# Reshaping a minibinder against NapF

The surface we are covering on NapF, a ferredoxin-type protein from Gammaproteobacteria, is made mostly of loops. They present exposed backbone, a few aromatic and aliphatic side chains, and a scattering of acidic groups. Against them sits a helical minibinder of 84 residues. Every structure and binding effect we discuss is computed, and none is measured.

Here is the target: MTDNLSRRGFFRQASGRGDVRRPPWTGDDFTDQCTRCNACIDACPEAILIRGDGGFPEIRFDVNGCTLCGDCVAVCEEAVFDTARPAFPWHASIQSHCLALAGIHCQSCQDACDYNAIQFPPRLGSAPRPELDTDACVGCGACLPACPNNAIALEVANG

And here is the starting binder: MEELERKIEKVLKEFHSIIRDRKLSKKERKRLAQEKMKELAVYADEYMKLSGMSREEFIAFVAEKFPFFPSPHDLLRAVFKYIQ

The predicted pose of the binder on its target:
């Protein structure tokens, strides 16, 4: 049973919880609470909620980010959403292939960030580089589709 | 205090309207949203000083007082960055 708990259990946990991105203000019990009615998908003005595996809603940031408008919460008749918690468990992370880190002029991520979480501090003798304030980042994902080199990932704290 | 509460309510409504406005360009939405966040920071700071509320208490107050606004936790966390 050595192909057992260390491999299959890990994969099932990761694919069931850690790898799947859910609507804002949801928790680890999402699939226990959600009835898969998909009202939140239909209600999202940014069209970023999709029907995922098992019919459960997932969130994607290919075109738009989340505006944190709350329309998904308003249409849900179940106890799926908990607005007392932060909307998302992740924050943006600027990857090494960022154009600005390679010295190419680019501030598209800063331009997309409504929360001023991405700054380009001046530097002596070199071009500005992006710095992300994870405390200010709400995890909305708006910077992801704005990046021309797909250099922004979403990272869970301690995850 | 009532006047400050009305200012907070007004700016929350304006912010909520801005983030939902499909006619705004992304650049215009960002500019307007940040203007409202700075405005809210002024009112929030004044309200907390006058009331003695902590930041956590103020978030709870906003959530209870202005239920039309979804989850003030996310917005106010960013707004507090504008307070010295």
């Amino acid at each position: 049973m050595t192909d057992n708990l260390s491999r299959r259990g890990f994969f099932r946990q990761a694919s069931g919880r850690g790898d799947v991105r859910r609507p804002p203000w949801t928790g680890d019990d999402f699939t226990d609470q959600c009835t898969r009615c998909n009202a939140c998908i239909d209600a999202c003005p940014e069209a970023i909620l999709i029907r995922g595996d098992g019919g459960f809603p997932e969130i994607r940031f290919d075109v738009n980010g989340c505006t944190l408008c709350g329309d998904c919460v308003a249409v849900c008749e179940e106890a799926v959403f908990d607005t007392a918690r932060p909307a998302f468990p992740w924050h943006a992370s600027i990857q090494s292939h960022c154009l600005a880190l390679a010295g190419i002029h680019c501030q598209s991520c800063q331009d997309a960030c409504d929360y001023n979480a991405i700054q380009f501090p001046p530097r002596l003798g070199s071009a500005p580089r992006p710095e992300l304030d994870t405390d200010a980042c709400v995890g909305c994902g708006a910077c992801l589709p704005a990046c021309p080199n797909n250099a922004i990932a979403l990272e869970v704290a301690n995850g | 205090m009532e006047e400050l509460e009305r200012k907070i309510e007004k700016v929350l409504k304006e912010f909520h309207s801005i983030i939902r406005d499909r006619k705004l360009s992304k650049k215009e939405r960002k500019r307007l949203a940040q203007e409202k966040m700075k405005e809210l920071a002024v009112y929030a700071d004044e309200y907390m000083k006058l009331s003695g509320m902590s930041r956590e208490e103020f978030i709870a107050f906003v959530a209870e007082k202005f239920p039309f606004f979804p989850s003030p936790h996310d917005l106010l966390r960013a707004v507090f960055k504008y307070i010295q």

The binder's first helix lies along target T67, C69 and D71, while its second faces the target stretch from Q110 to Y115. A later binder loop covers target W25 and leads into the fourth helix, which reaches target A87 and D133 to V138. In each round, a script mutates the incumbent, our best design so far, and we compare the two.

## Round 1: I19->Q + S71->H + D74->E

We begin with I19->Q + S71->H + D74->E, and the design ranks worse. Binder Q19 adds hydrogen bonds to target T67, and H71 trades target W25 and T83 for L68 and Y115. The longer binder E74 keeps target A87 and V138 but lets go of W25, L68 and P86. Releasing that tryptophan may be costly, though we cannot separate the mutations. The starting design stays.

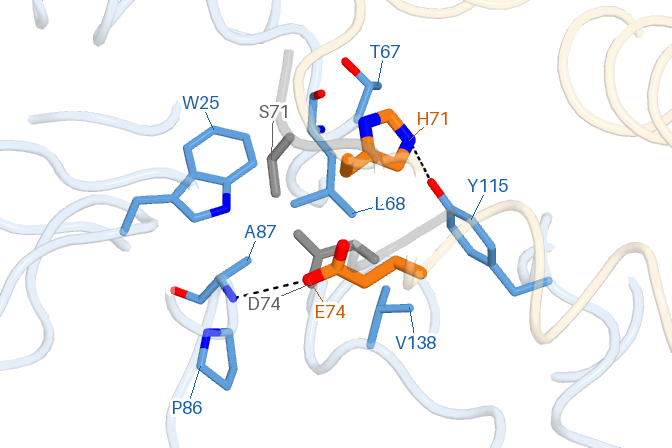
D74->E and S71->H near target W25, L68, A87 and Y115, with old side chains gray, new ones orange and target residues blue. Each close-up shows one of several predicted models, with close polar atoms joined by dashes; the discussion ignores those that don't recur across predictions.

## Round 2: Q34->N

With Q34->N, the modelled interface improves. The glutamine, on the binder's second helix, only grazes target C113, D114 and N116. Asparagine, one carbon shorter, hydrogen-bonds to target N116, although binder K30 stops leaning on target C113. The shorter side chain probably fits this spot more easily, and we carry it forward.

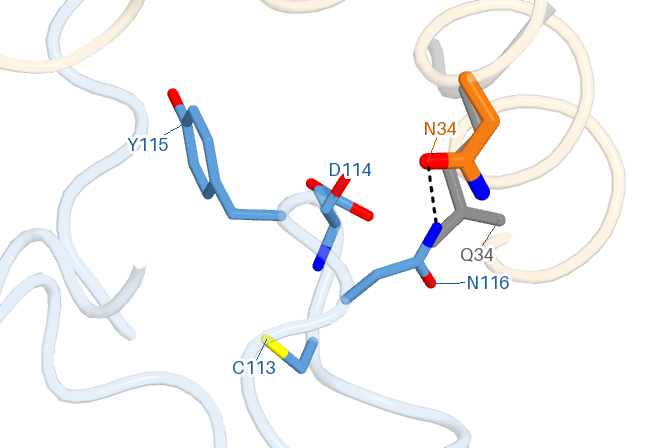
Q34->N beside target C113, D114 and N116.

## Round 3: F15->K + S71->R + A78->V

The combination F15->K + S71->R + A78->V ranks far worse. In the incumbent, binder F15 and A78 rest against target Y115, while binder S71 now sits by target W25 and L68. The mutant cannot be placed reliably, so we have no new contacts to read. Long, charged side chains may be unwelcome in these largely nonpolar surroundings.

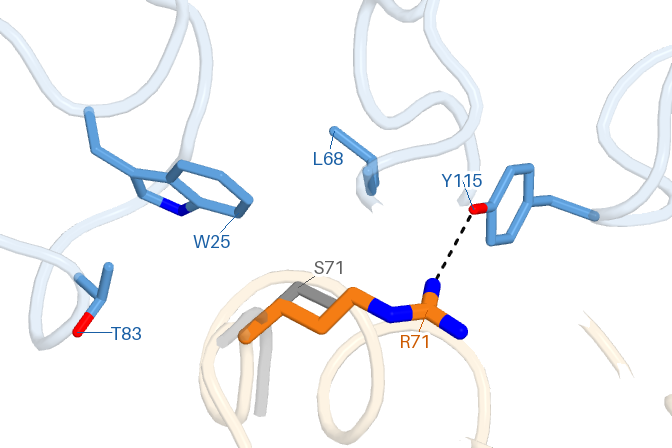
S71->R with target W25, L68, T83 and Y115.

## Round 4: P70->N

Under P70->N, the modelled interface deteriorates. The proline in the binder's loop lies against target W25 and G70, and asparagine keeps only the tryptophan. A new hydrogen bond from binder H73 to the backbone of target A84 does not make up the difference. Proline plausibly offers both a snug nonpolar ring and a stiffer loop.

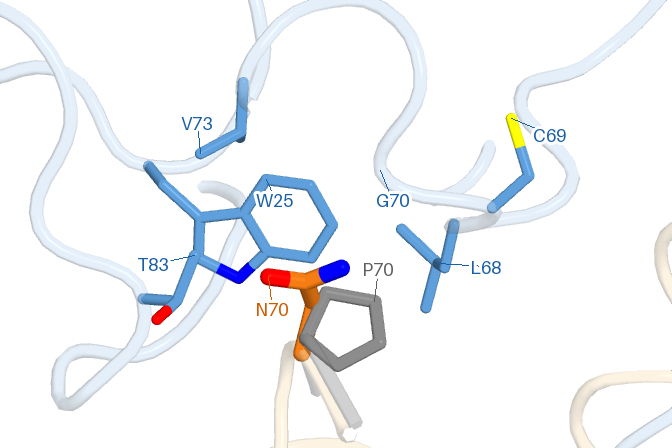
P70->N near target W25 and G70.

## Round 5: K81->Y

Next comes K81->Y, which ranks far worse. From the binder's fourth helix, lysine forms salt bridges with target D133 and D135 and lies along A136. Tyrosine finds no lasting partner, and binder F15 also comes away from target Y115. A bulky, rigid ring may be unable to settle where the flexible chain does.

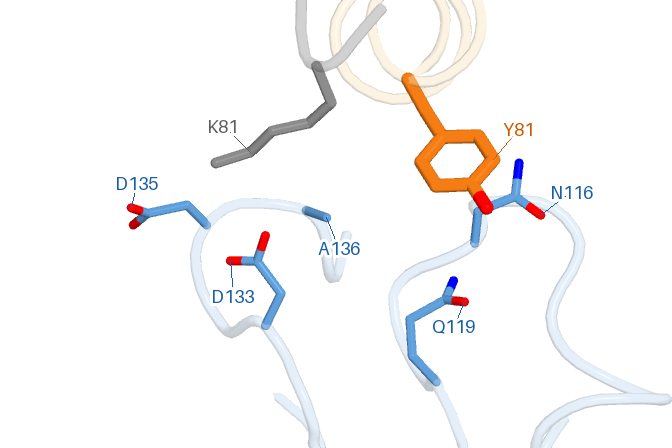
K81->Y facing target D133, D135 and A136.

## Round 6: R20->H

R20->H ranks worse than the incumbent. Both side chains reach target C69 from the binder's first helix, but arginine's salt bridge with target D71 becomes a hydrogen bond. Histidine is shorter and mostly uncharged, so it is likely a poorer partner for that carboxylate.

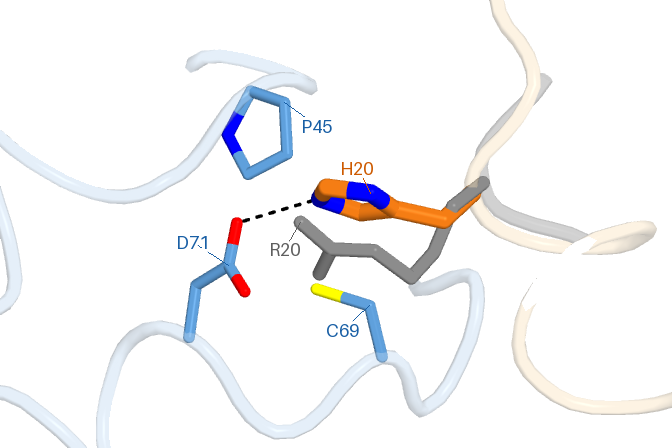
R20->H beside target C69 and D71.

## Round 7: V11->I + A33->M + S71->A

When we make V11->I + A33->M + S71->A, the design ranks better. Binder position 11 stays off the target either way. Binder M33 reaches target D114 and Y115, which alanine does not, and binder A71 keeps target L68 while giving up W25. Elsewhere, binder I19 takes over from R20 against target C69, and binder F15 leaves target Y115.

Methionine covering an aromatic ring is an attractive explanation, but no mutation here is isolated. All three enter the incumbent.

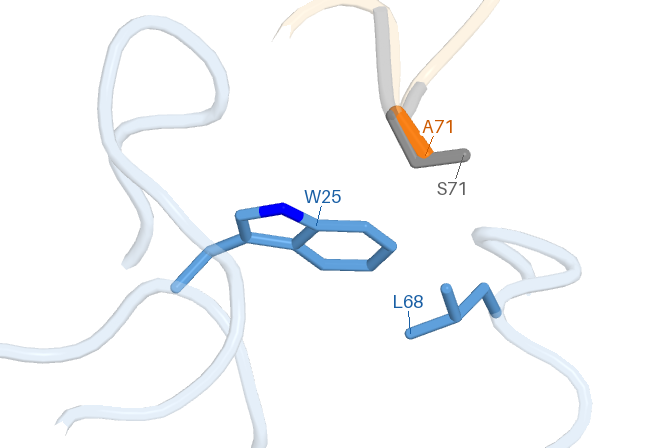
S71->A with target W25 and L68.

## Round 8: H16->F + P70->L + D74->E

The modelled interface deteriorates sharply with H16->F + P70->L + D74->E. Binder H16 hydrogen-bonds to the backbone of target C69, which phenylalanine's side chain cannot do. Binder L70 keeps proline's neighbours and adds target T83, while binder E74 loses target P86. Binder R20 and H73 pick up bonds to the target backbone, so the contacts alone hardly explain a drop this large.

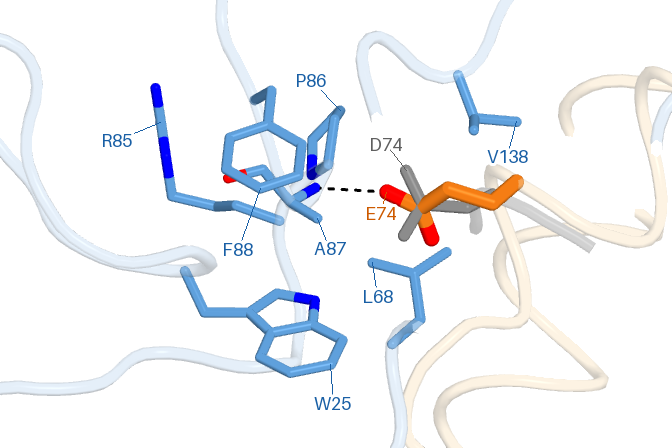
D74->E among target L68, P86, A87 and V138.

## Round 9: I19->Q

On its own, I19->Q ranks about the same. Isoleucine on the binder's first helix touches target T67 and C69. Glutamine keeps C69 and hydrogen-bonds to the backbone of target T67 and L68, while binder R20, K26 and R29 gain contacts too. Burying a polar amide may cost as much as its bonds return. We keep isoleucine.

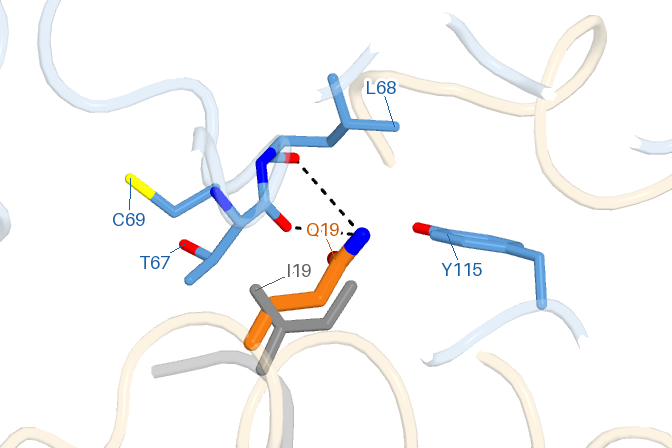
I19->Q along target T67, L68 and C69.

## Round 10: K81->L

K81->L leaves the ranking essentially unchanged. In this incumbent's model, binder K81 hydrogen-bonds to the backbone of target N116, whereas leucine rests on target A136. So a positive charge seems dispensable here, and tyrosine's trouble is more likely its size or shape. Lysine stays.

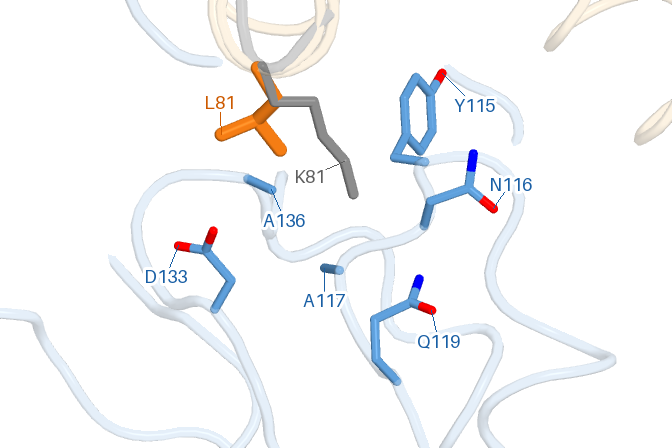
K81->L near target N116, D133 and A136.

## Round 11: I19->M

Now we try I19->M, and the modelled interface improves. Methionine extends isoleucine's coverage of target T67 and C69 to L68, and its backbone hydrogen-bonds to T67. Binder R20 regains target C69, and binder H73 engages target A84. An unbranched, nonpolar chain may follow this loop better than isoleucine, without the cost of burying glutamine's amide. This becomes the incumbent.

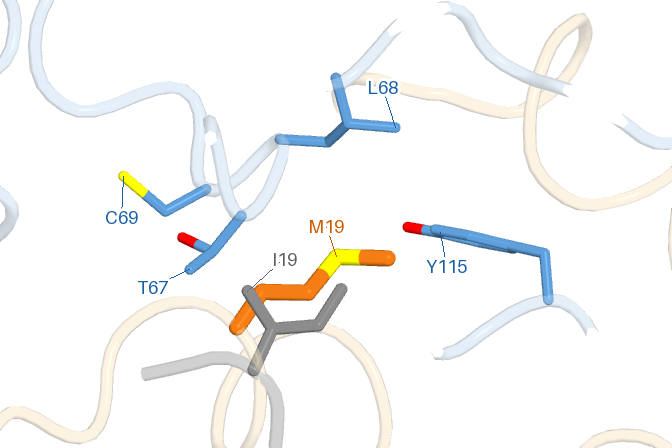
I19->M against target T67, L68 and C69.

## Round 12: M19->Q + R29->K + P72->I

For M19->Q + R29->K + P72->I, the ranking is far worse. Binder Q19 retains only a bond to the backbone of target T67, and binder K29 fails to keep arginine's salt bridge with target D114. Binder I72 loses proline's faint contact with target T83. Binder H16, R20 and R22 also shed contacts, suggesting that the first helix loosens despite gains at binder P70 and K81.

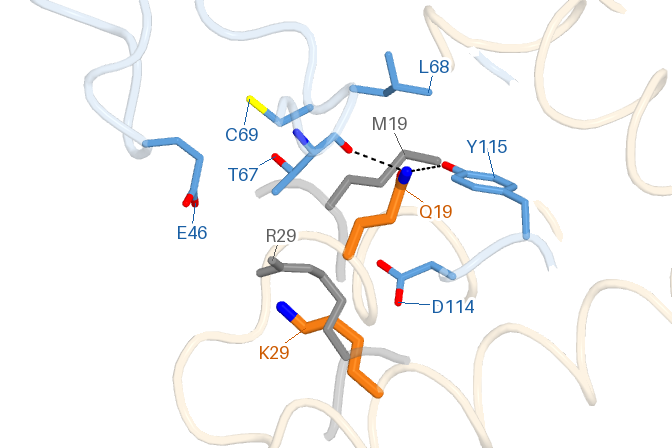
M19->Q and R29->K with target T67, L68, C69 and D114.

## Round 13: A78->K

A78->K makes the modelled interface deteriorate badly. Like alanine, lysine touches target Y115 from the binder's fourth helix, and it adds bonds to the backbone of target D135 and A136. But binder K30, M37 and H73 lose contacts with target D111, Y115 and A84, respectively. A long, charged chain probably crowds this site and disturbs its surroundings.

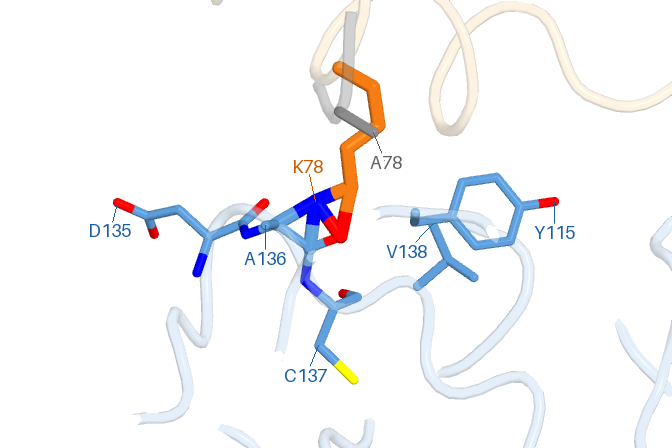
A78->K among target Y115, D135 and A136.

## Round 14: R22->M + R29->Q + K30->N

Together, R22->M + R29->Q + K30->N rank far worse. Binder M22 still lies against target P45, but binder Q29 replaces the salt bridge to target D114 with a neutral hydrogen bond. Binder K30 spans target Q110, D111, C113 and N116, whereas asparagine reaches only C113. Binder N34 loses target N116 as well. Removing reach and positive charge beside an acidic patch is a likely cause.

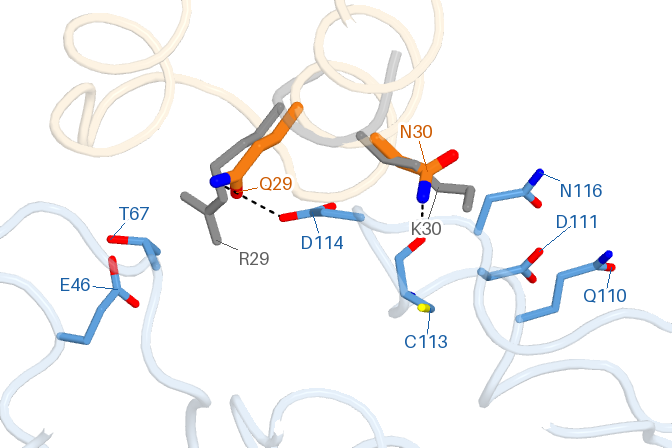
K30->N and R29->Q facing target Q110, D111, C113, D114 and N116.

## Round 15: A78->V

A78->V alone makes no real difference to the ranking. Valine keeps alanine's contact with target Y115 and adds A136. Meanwhile, binder P70 gains target C69 and binder H73 loses target R85. There appears to be room for a small nonpolar branch, so valine is unlikely to explain round 3 by itself. Alanine remains.

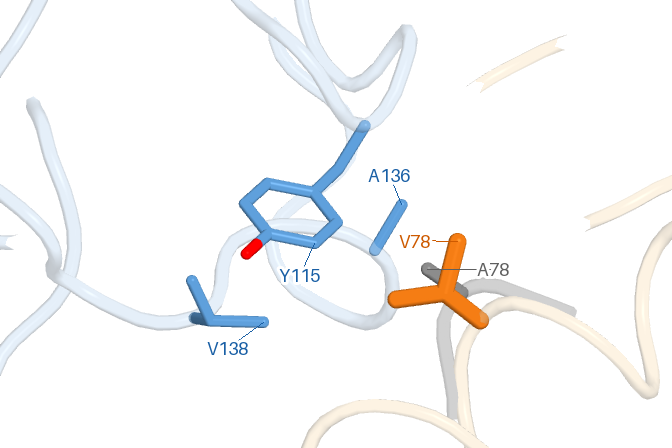
A78->V beside target Y115 and A136.

## Round 16: R22->W

With R22->W, the design ranks level with the incumbent. Arginine and tryptophan both lean on target P45 from the loop after the binder's first helix. The starting design's salt bridge to target E46 is already absent, so this position may need little more than some surface against the proline. We retain arginine.

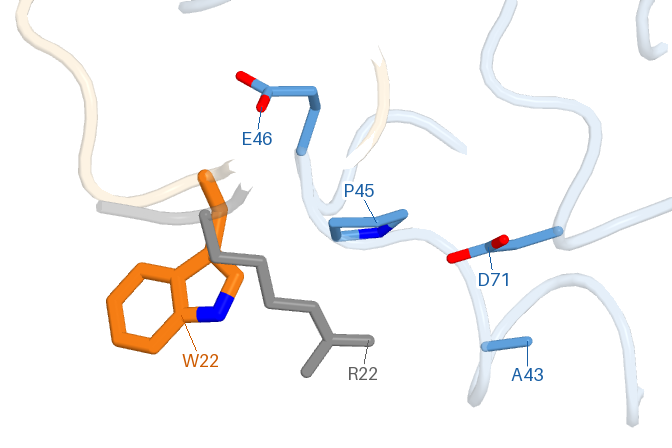
R22->W near target P45 and E46.

## Round 17: R22->E + R77->K + A78->I

After R22->E + R77->K + A78->I, the modelled interface deteriorates steeply. Binder E22 leaves target P45, perhaps repelled by target E46. Binder K77 loses the bonds that arginine's broad guanidinium group can offer the backbone of target D135 and C137, while binder I78 still touches target Y115. Binder K26 finds target A112 and D114, but binder H16 and M19 slip from target C69. The blame cannot be assigned to any one mutation.

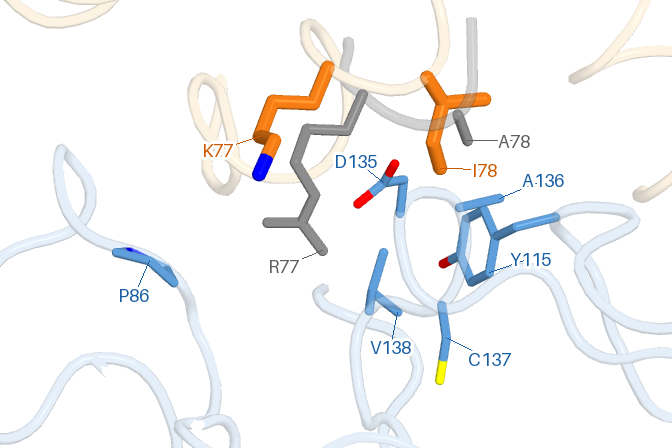
A78->I and R77->K with target Y115, D135 and C137.

## Round 18: N34->A

N34->A ranks much like the incumbent. Alanine gives up the hydrogen bond from the binder's second helix to target N116, at no evident cost. That suggests the gain in round 2 comes more from removing glutamine than from making this bond, although the surrounding binder has since changed. Asparagine stays.

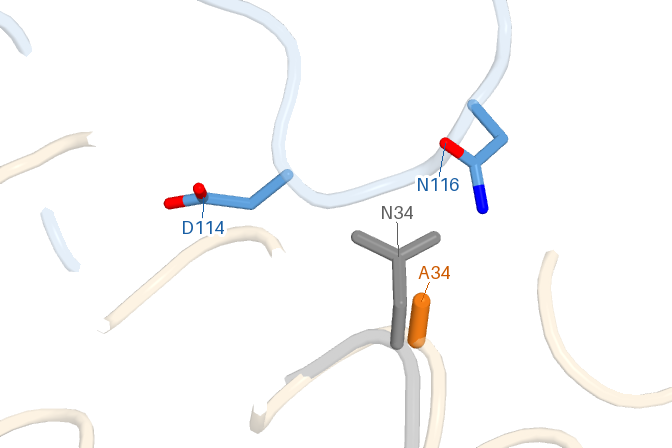
N34->A beside target D114 and N116.

## The final design

The best design comes from round 11 and carries V11->I + I19->M + A33->M + Q34->N + S71->A. It ranks far better than the start, and its interface is predicted with confidence.

Here is its sequence: MEELERKIEKILKEFHSIMRDRKLSKKERKRLMNEKMKELAVYADEYMKLSGMSREEFIAFVAEKFPFFPAPHDLLRAVFKYIQ

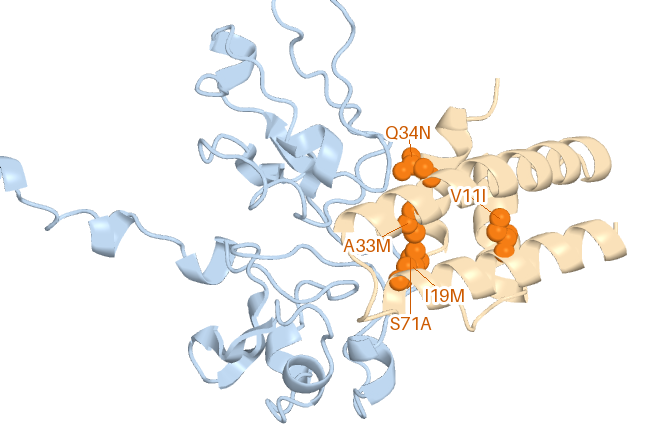
The whole final complex, with the target pale blue, the binder pale orange and the side chains that differ from the start as orange spheres.

## What NapF wants from a binder

Along the target loop from T67 to D71, the predictions favor a flexible nonpolar methionine at binder position 19 and an arginine at 20 to meet the acid. Over target W25, they prefer proline to asparagine at binder position 70. Around target Y115, they favor a small nonpolar residue at binder position 78, alanine or valine, with M37 nearby. A short side chain appears to suit binder position 34.

Other preferences rest on combined mutations and are less certain. They point to binder H16 and R77 for bonding to target backbone, R29 and K30 for the acidic patch at target D111 and D114, M33 over target Y115, a small residue at 71, and aspartate over glutamate at 74.

Binder position 22 tolerates tryptophan, and 81 tolerates leucine. The predictions argue against tyrosine at 81, lysine at 78, and trading the charge at 20 for histidine. Above all, they favor side chains that fit without displacing their neighbours, since extra hydrogen bonds alone do not reliably improve the modelled interface.